# Designing a minibinder against a Pseudomonas type III secretion protein

The target is a type III secretion protein from Pseudomonas.

Target sequence: MNDIDAWVQWWALPWRYAHPHWQILDASPALLRNQHAGASKSLGIAPCLPCAPTTSLMQLALAQPAHYDALLQRVERICRTTPSAARDDTQRLWCQRLARALHPQDWLEPADDPLQLLRAWLEPPVWQRLRLRFAPARIETLEQKPVPAISSAKLRTLWQTVLWHTRAGDEGHNHADTPHD

Starting binder: MDPADELYAEYLDIVFGGGDLDSPDNAEVVTRQRIYLALKGLRVLAEENDNKILKKELKIFIKRNKKATTIEERRKLRKEIKETILKFEKGEI

In silico complex, binder last:
Amino acid sequence: MNDIDAWVQWWALPWRYAHPHWQILDASPALLRNQHAGASKSLGIAPCLPCAPTTSLMQLALAQPAHYDALLQRVERICRTTPSAARDDTQRLWCQRLARALHPQDWLEPADDPLQLLRAWLEPPVWQRLRLRFAPARIETLEQKPVPAISSAKLRTLWQTVLWHTRAGDEGHNHADTPHD
Amino acid sequence: MDPADELYAEYLDIVFGGGDLDSPDNAEVVTRQRIYLALKGLRVLAEENDNKILKKELKIFIKRNKKATTIEERRKLRKEIKETILKFEKGEI
Repeated sequence: MNDIDAWVQWWALPWRYAHPHWQILDASPALLRNQHAGASKSLGIAPCLPCAPTTSLMQLALAQPAHYDALLQRVERICRTTPSAARDDTQRLWCQRLARALHPQDWLEPADDPLQLLRAWLEPPVWQRLRLRFAPARIETLEQKPVPAISSAKLRTLWQTVLWHTRAGDEGHNHADTPHD
Repeated sequence: MDPADELYAEYLDIVFGGGDLDSPDNAEVVTRQRIYLALKGLRVLAEENDNKILKKELKIFIKRNKKATTIEERRKLRKEIKETILKFEKGEI
């Protein structure tokens, strides 16, 4: 299955990719339009036709669950590393540079879930589908707080940089010279 | 309003981007790509409903969407898509 076909399948039927604890009462494989609308409404998903994804967005939406944990741990470390801290040999150089460029130390309170930064970056139709990949109790807690007020340009830089450096299956090949079309 | 018409009207509103079919070429390219993705999404739903007739019709619409070069062809195509979806929702296909 090519990435575009996987993207539209995920977009249309996101509950098939959901964390097991979601209660999907209308998850019948025979999806009439009314049953699809009912399942969408019960999960808080507004009707929306698929947007054209970037490569980074497809990578994110179609990632394995373990990749989300690693991705979020990386982002959390970037945000909680102080710029004046002593050199940290365990942190990759690009992470240190990104932290210095973005100054993200006040983006997350100490108890905040780093998933807030993903929620803050994504457009609502994408977030409404992607959040299903996480435990519903986690999402309920997350959404009780307001979306962090962070510059959209800084969020875009954060996520595009992190997703580029953490691409699954592309470890020995540098595509820094790849056209950005 | 019939719930089927409401959901389909929302899909069409998103496909047209709230814009006119006389939009500039760049907006038209984006609109054609969104229609393509929407037709593929509807085909997934047809497969889930085991509706071979709708699946076949959507496959033809995808091919026609790639070939439609004039505004008149695109308007006719979009009208036919709407009519086909309405038949599906009425149980006629």

Every structure and every effect on binding described here comes from computation, not from experiment.

1. How does a candidate with asparagine in place of Asp5 fare against the target, compared with the starting binder? Prediction: about equally. Neither side chain at this position in the binder's first helix keeps hold of the target, so removing the charge seems to matter little, although the pose shifts. The starting binder remains the incumbent, the best design so far.

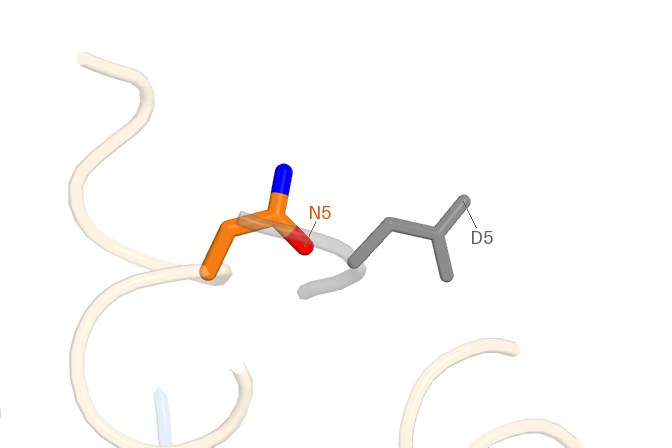
Asparagine (orange) in place of Asp5 (gray), with the old binder overlaid on the new pose and no target residue (blue) near enough to draw. These views use one predicted model apiece and draw its polar contacts as dashes; the text goes by what most predictions agree on, which may be fewer bonds.

2. Weaker or stronger: the binder with glutamate in place of Asp5? Prediction: neither. Glutamate keeps the negative charge and reaches farther, yet it too finds no lasting partner on the target. The incumbent stays.

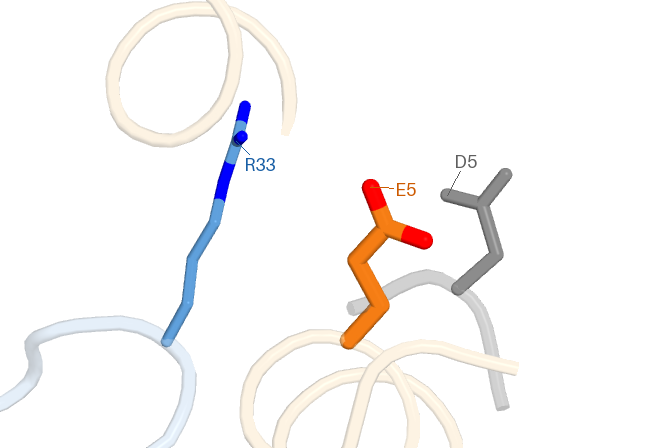
Glutamate in place of Asp5, shown with target Arg33.

3. With phenylalanine in place of Tyr11 and leucine in place of Val15, is the candidate a stronger binder than the incumbent, or a weaker one? Prediction: a weaker one. In the incumbent, Tyr11 in the first helix grazes target His36, and Val15 in a loop grazes target Leu49. The candidate cannot be placed reliably on the target, and those faint contacts do not reveal which swap is responsible. Both are dropped.

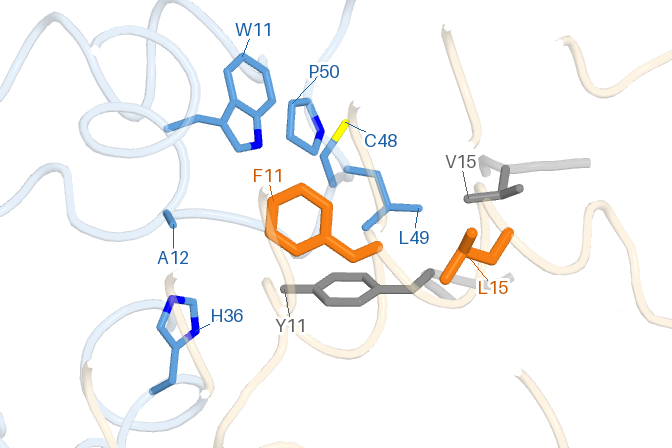
Phenylalanine in place of Tyr11 and leucine in place of Val15, overlaid on the earlier pose near target His36, Cys48 and Leu49.

4. What is your verdict on alanine in place of Val15 with leucine in place of Arg43: a help, a hindrance, or neither for binding? Prediction: neither, really. Alanine gives up valine's light touch on target Leu49, while position 43, in the binder's second helix, has no stable contact before or after. The pose shifts and binder Gln33 leaves target Ala52, apparently at little cost. Neither swap is kept.

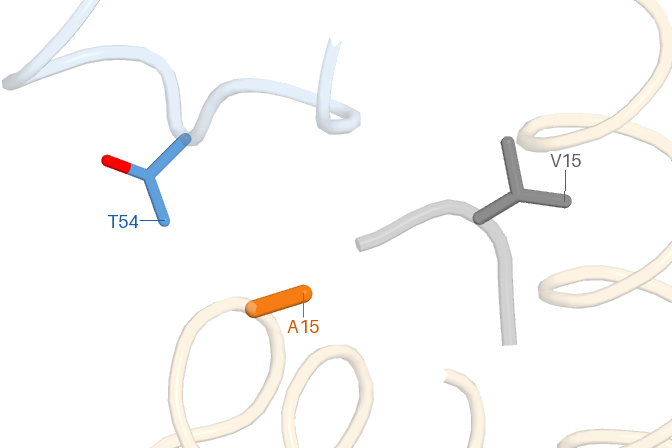
Alanine in place of Val15, with target Thr54 and the old binder overlaid on the new pose.

5. How does the candidate with leucine in place of Gly41 fare compared with the incumbent? Prediction: it fares far better. Glycine, in the second helix, has no side chain and scarcely reaches target Val8 and Ala12. Leucine rests against target Ala12 and Pro50, and binder Val44 now meets Ala12 too. The likely gain comes from filling a gap between nonpolar surfaces. This candidate becomes the incumbent.

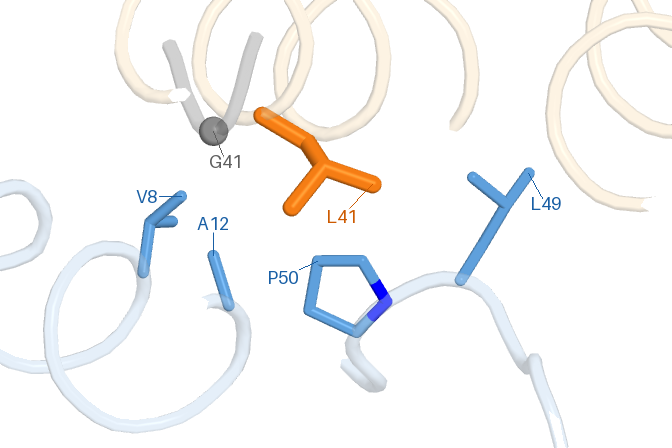
Leucine in place of Gly41, among target Val8, Ala12, Leu49 and Pro50.

6. Weaker or stronger: the binder with glutamate in place of Tyr11 and phenylalanine in place of Leu42? Prediction: stronger. Neither old residue consistently meets the target. Glu11 now lies against target Cys48 and Leu49 and hydrogen-bonds to the latter's backbone, while Phe42, in the second helix, also leans on Leu49. Binder Ile14 loses that leucine, but binder Leu7 reaches target Pro47, and binder Tyr8 reaches both Pro47 and Cys48. Fuller coverage of this target loop may explain the gain, though neither swap can be credited alone. Both are carried forward.

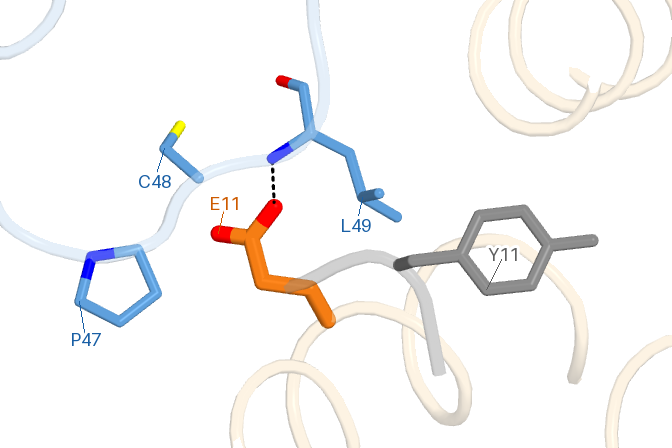
Glutamate in place of Tyr11 beside target Pro47, Cys48 and Leu49, with the old binder overlaid on the new pose.

7. Which better describes the candidate with isoleucine in place of Leu12: a stronger binder than the incumbent, or a weaker one? Prediction: neither; it binds about equivalently. Both side chains only brush target Leu49 from the first helix, so moving the branch point probably changes little. Leu12 stays.

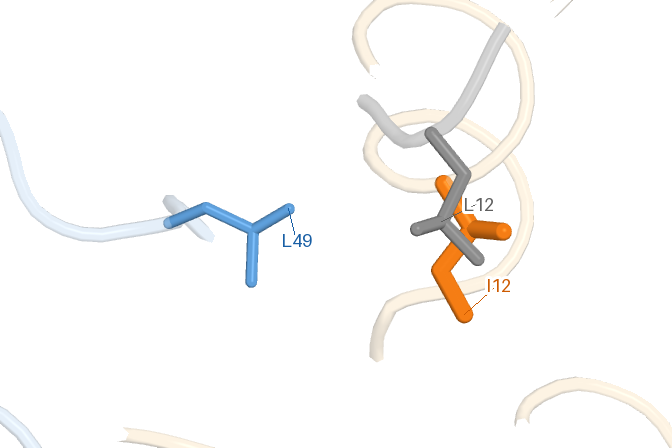
Isoleucine in place of Leu12, near target Leu49.

8. Is threonine in place of Lys90 a help, a hindrance, or neither for binding? Prediction: neither, really. This fourth-helix position skims target Arg33 with either residue, perhaps too lightly for the loss of a positive charge to matter. The incumbent stands.

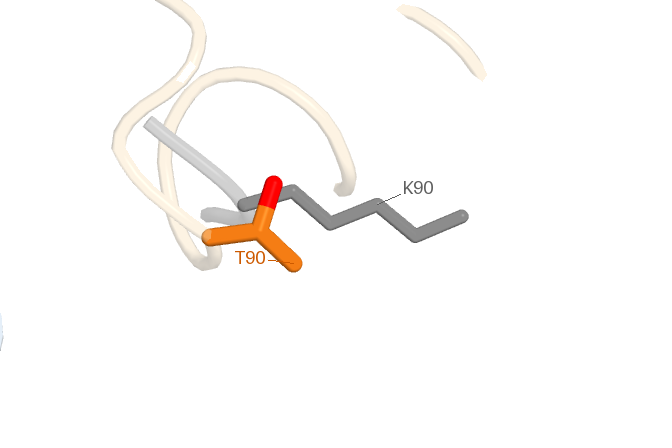
Threonine in place of Lys90, with no target residue near enough to draw.

9. How does a candidate with lysine in place of Leu41 and arginine in place of Glu48 fare? Prediction: far worse than the incumbent. Leu41 normally sits against target Ala12 and Pro50, while Glu48, farther along the second helix, touches target Leu13 and forms a salt bridge with target Arg16. After the swaps, no dependable pose emerges. Lysine would bring a charge to a nonpolar patch, and arginine would face another positive charge; either or both could do the damage. Both are discarded.

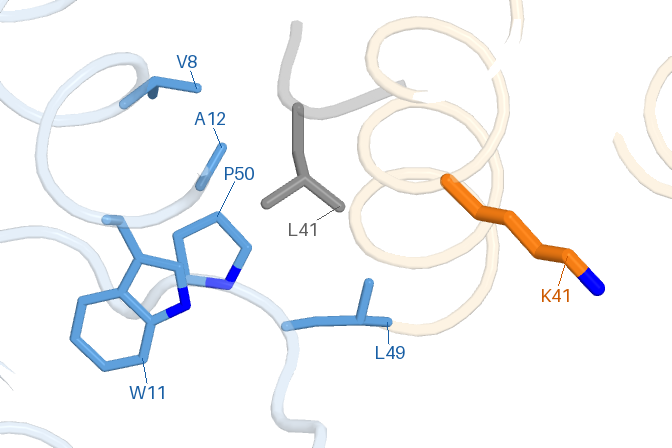
Lysine in place of Leu41, overlaid on the earlier pose near target Val8, Ala12 and Pro50.

10. Weaker or stronger: the binder with serine in place of Leu37? Prediction: far weaker. From the second helix, Leu37 nestles against target Pro50 and Ala52, whereas serine holds no lasting contact. The pose shifts, and binder Leu7 loses target Pro47. Serine is probably too short and polar to cover this hydrophobic surface. Leu37 is retained.

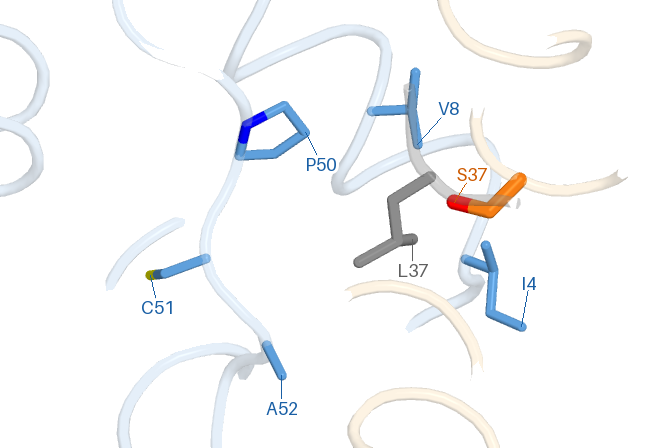
Serine in place of Leu37, with target residues including Val8, Pro50 and Ala52.

11. With aspartate in place of both Tyr8 and Glu10, is the candidate a stronger binder than the incumbent, or a weaker one? Prediction: a stronger one. Both positions lie in the first helix. Tyr8 hydrogen-bonds to target His36 and lies along target Pro47, Cys48 and Leu49; Asp8 instead sits near the like charge of target Asp5. Position 10 has no stable contact either way.

    The pose shifts: binder Phe16 and Lys40 gain target Ile4, and binder Leu41 gains target Leu49. Meanwhile, binder Leu7 leaves target Pro47, and binder Glu11 loses target Cys48 and its bond to the Leu49 backbone. The local contacts do not explain the improvement, which may come from the new seating. Both swaps join the incumbent.

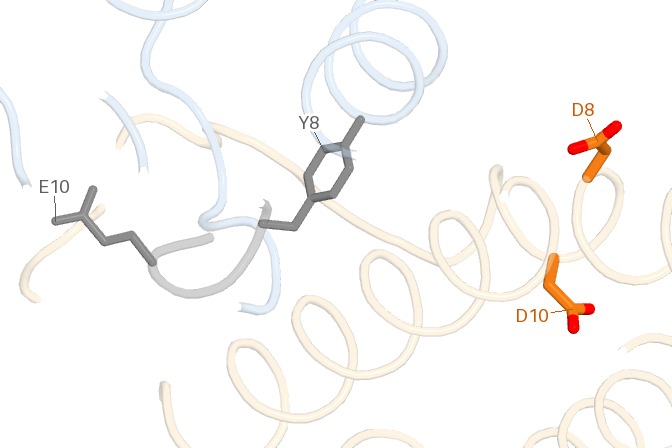
Aspartate in place of Tyr8 and Glu10, with the old binder overlaid on the new pose and no target residue near enough to draw.

12. What is your verdict on alanine in place of Glu89: a help, a hindrance, or neither for binding? Prediction: a large hindrance. Glu89, in the fourth helix, presses on target Pro47 and hydrogen-bonds to the backbone of target Cys48. Alanine merely grazes target Arg33. Binder Gly91 also loses its backbone hydrogen bond with that arginine, and binder Lys40 leaves target Ile4. Glutamate's reach and carboxylate seem to anchor this end of the binder, and it stays.

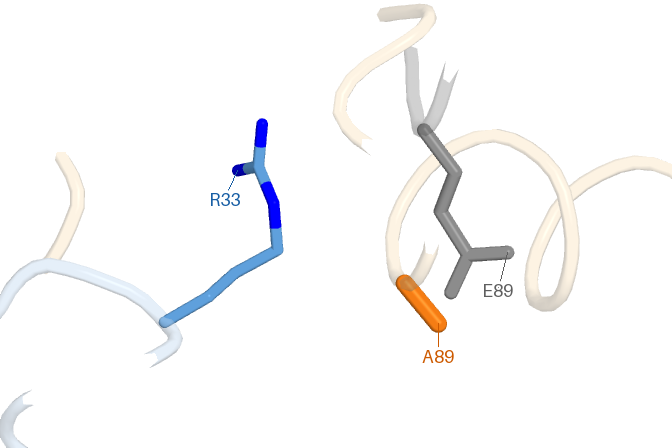
Alanine in place of Glu89 near target Arg33, with the old binder overlaid on the new pose.

13. How does a candidate with tyrosine in place of Lys40 and phenylalanine in place of Leu86 fare against the incumbent? Prediction: about equally. In the second helix, Tyr40 keeps lysine's contact with target Ile4 and Val8 but forfeits the salt bridge to target Asp5. In the fourth, Phe86 keeps target Pro47 and adds Cys48 and Leu49, while binder Glu89 loses its hydrogen bond to Cys48. Added packing may offset the lost polar bonds. Neither swap is kept.

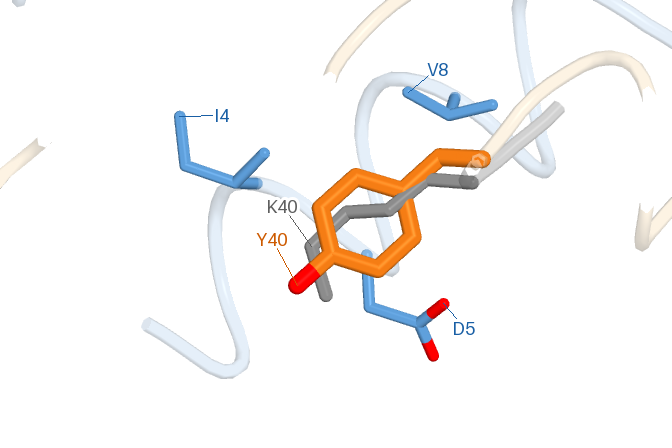
Tyrosine in place of Lys40, beside target Ile4, Asp5 and Val8.

14. Weaker or stronger: the binder with lysine in place of Ala38 and glutamine in place of Asn49? Prediction: weaker. Both sit in the second helix. Lys38 settles against target Leu49, which alanine hardly reaches, and binder Leu86 gains that contact too. Asn49 brushes target His36, and Gln49 extends this light touch to target Asn34 and Gln35. The added contacts do not explain the decline, though a charge beside nonpolar Leu49 may be costly. The incumbent stays.

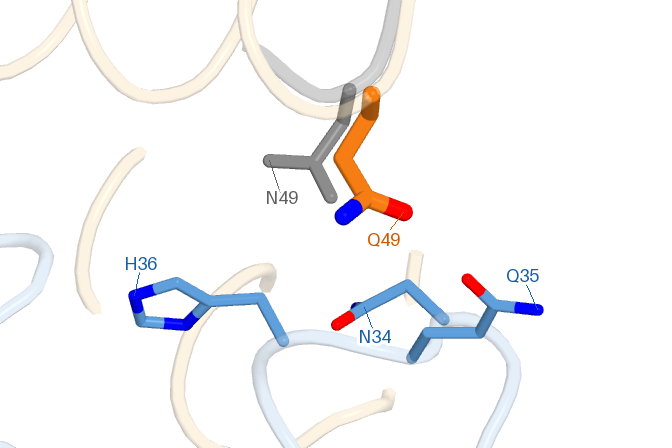
Glutamine in place of Asn49, near target Asn34, Gln35 and His36.

15. Which better describes the candidate with glutamate in place of Lys82: a stronger binder than the incumbent, or a weaker one? Prediction: neither; it binds about equivalently. Either residue rests on target Leu49 from the fourth helix, suggesting that the carbon stem matters more than the sign of the charge. Binder Leu86 gains that leucine as binder Leu41 loses it. Lys82 remains.

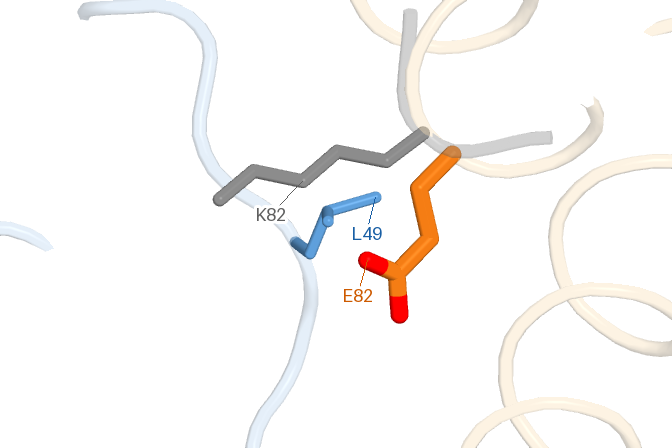
Glutamate in place of Lys82, beside target Leu49.

The best design overall is candidate 11, predicted to bind far better than the start, with a confidently modelled interface. It carries aspartate in place of Tyr8 and Glu10, glutamate in place of Tyr11, leucine in place of Gly41 and phenylalanine in place of Leu42.

Final binder: MDPADELDADELDIVFGGGDLDSPDNAEVVTRQRIYLALKLFRVLAEENDNKILKKELKIFIKRNKKATTIEERRKLRKEIKETILKFEKGEI

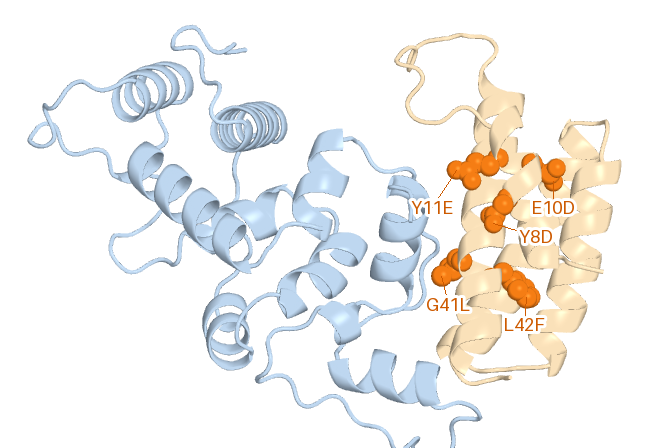
The final complex, with the target pale blue, the binder pale orange and the side chains that differ from the start as orange spheres.

What does this target want from a binder? The predictions favor substantial nonpolar side chains on the binder's second helix, most clearly Leu37 against target Ala52 and Leu41 against target Ala12, Leu49 and Pro50. Binder Val44 and Leu45 extend that face. Complementary charges border it: binder Lys40 and Arg43 pair with target Asp5, and binder Glu48 with target Arg16, although no swap isolates these bridges.

On the binder's fourth helix, the predictions favor glutamate at position 89, long enough to meet target Pro47 and bond to the Cys48 backbone. Nearby, binder Lys82, Ile85 and Leu86 cover the same target loop, while binder Phe88 and Gly91 hydrogen-bond through their backbones to target Asn34 and Arg33, respectively.

The predictions disfavor small residues at binder positions 37, 41 and 89. They also disfavor positive charges at 41 and 48 together, Lys38 with Gln49, and Phe11 with Leu15. The favored pairs, Glu11 with Phe42 and Asp8 with Asp10, are supported only as pairs, and each rearranges contacts elsewhere, so a swap is best judged across the whole modelled interface.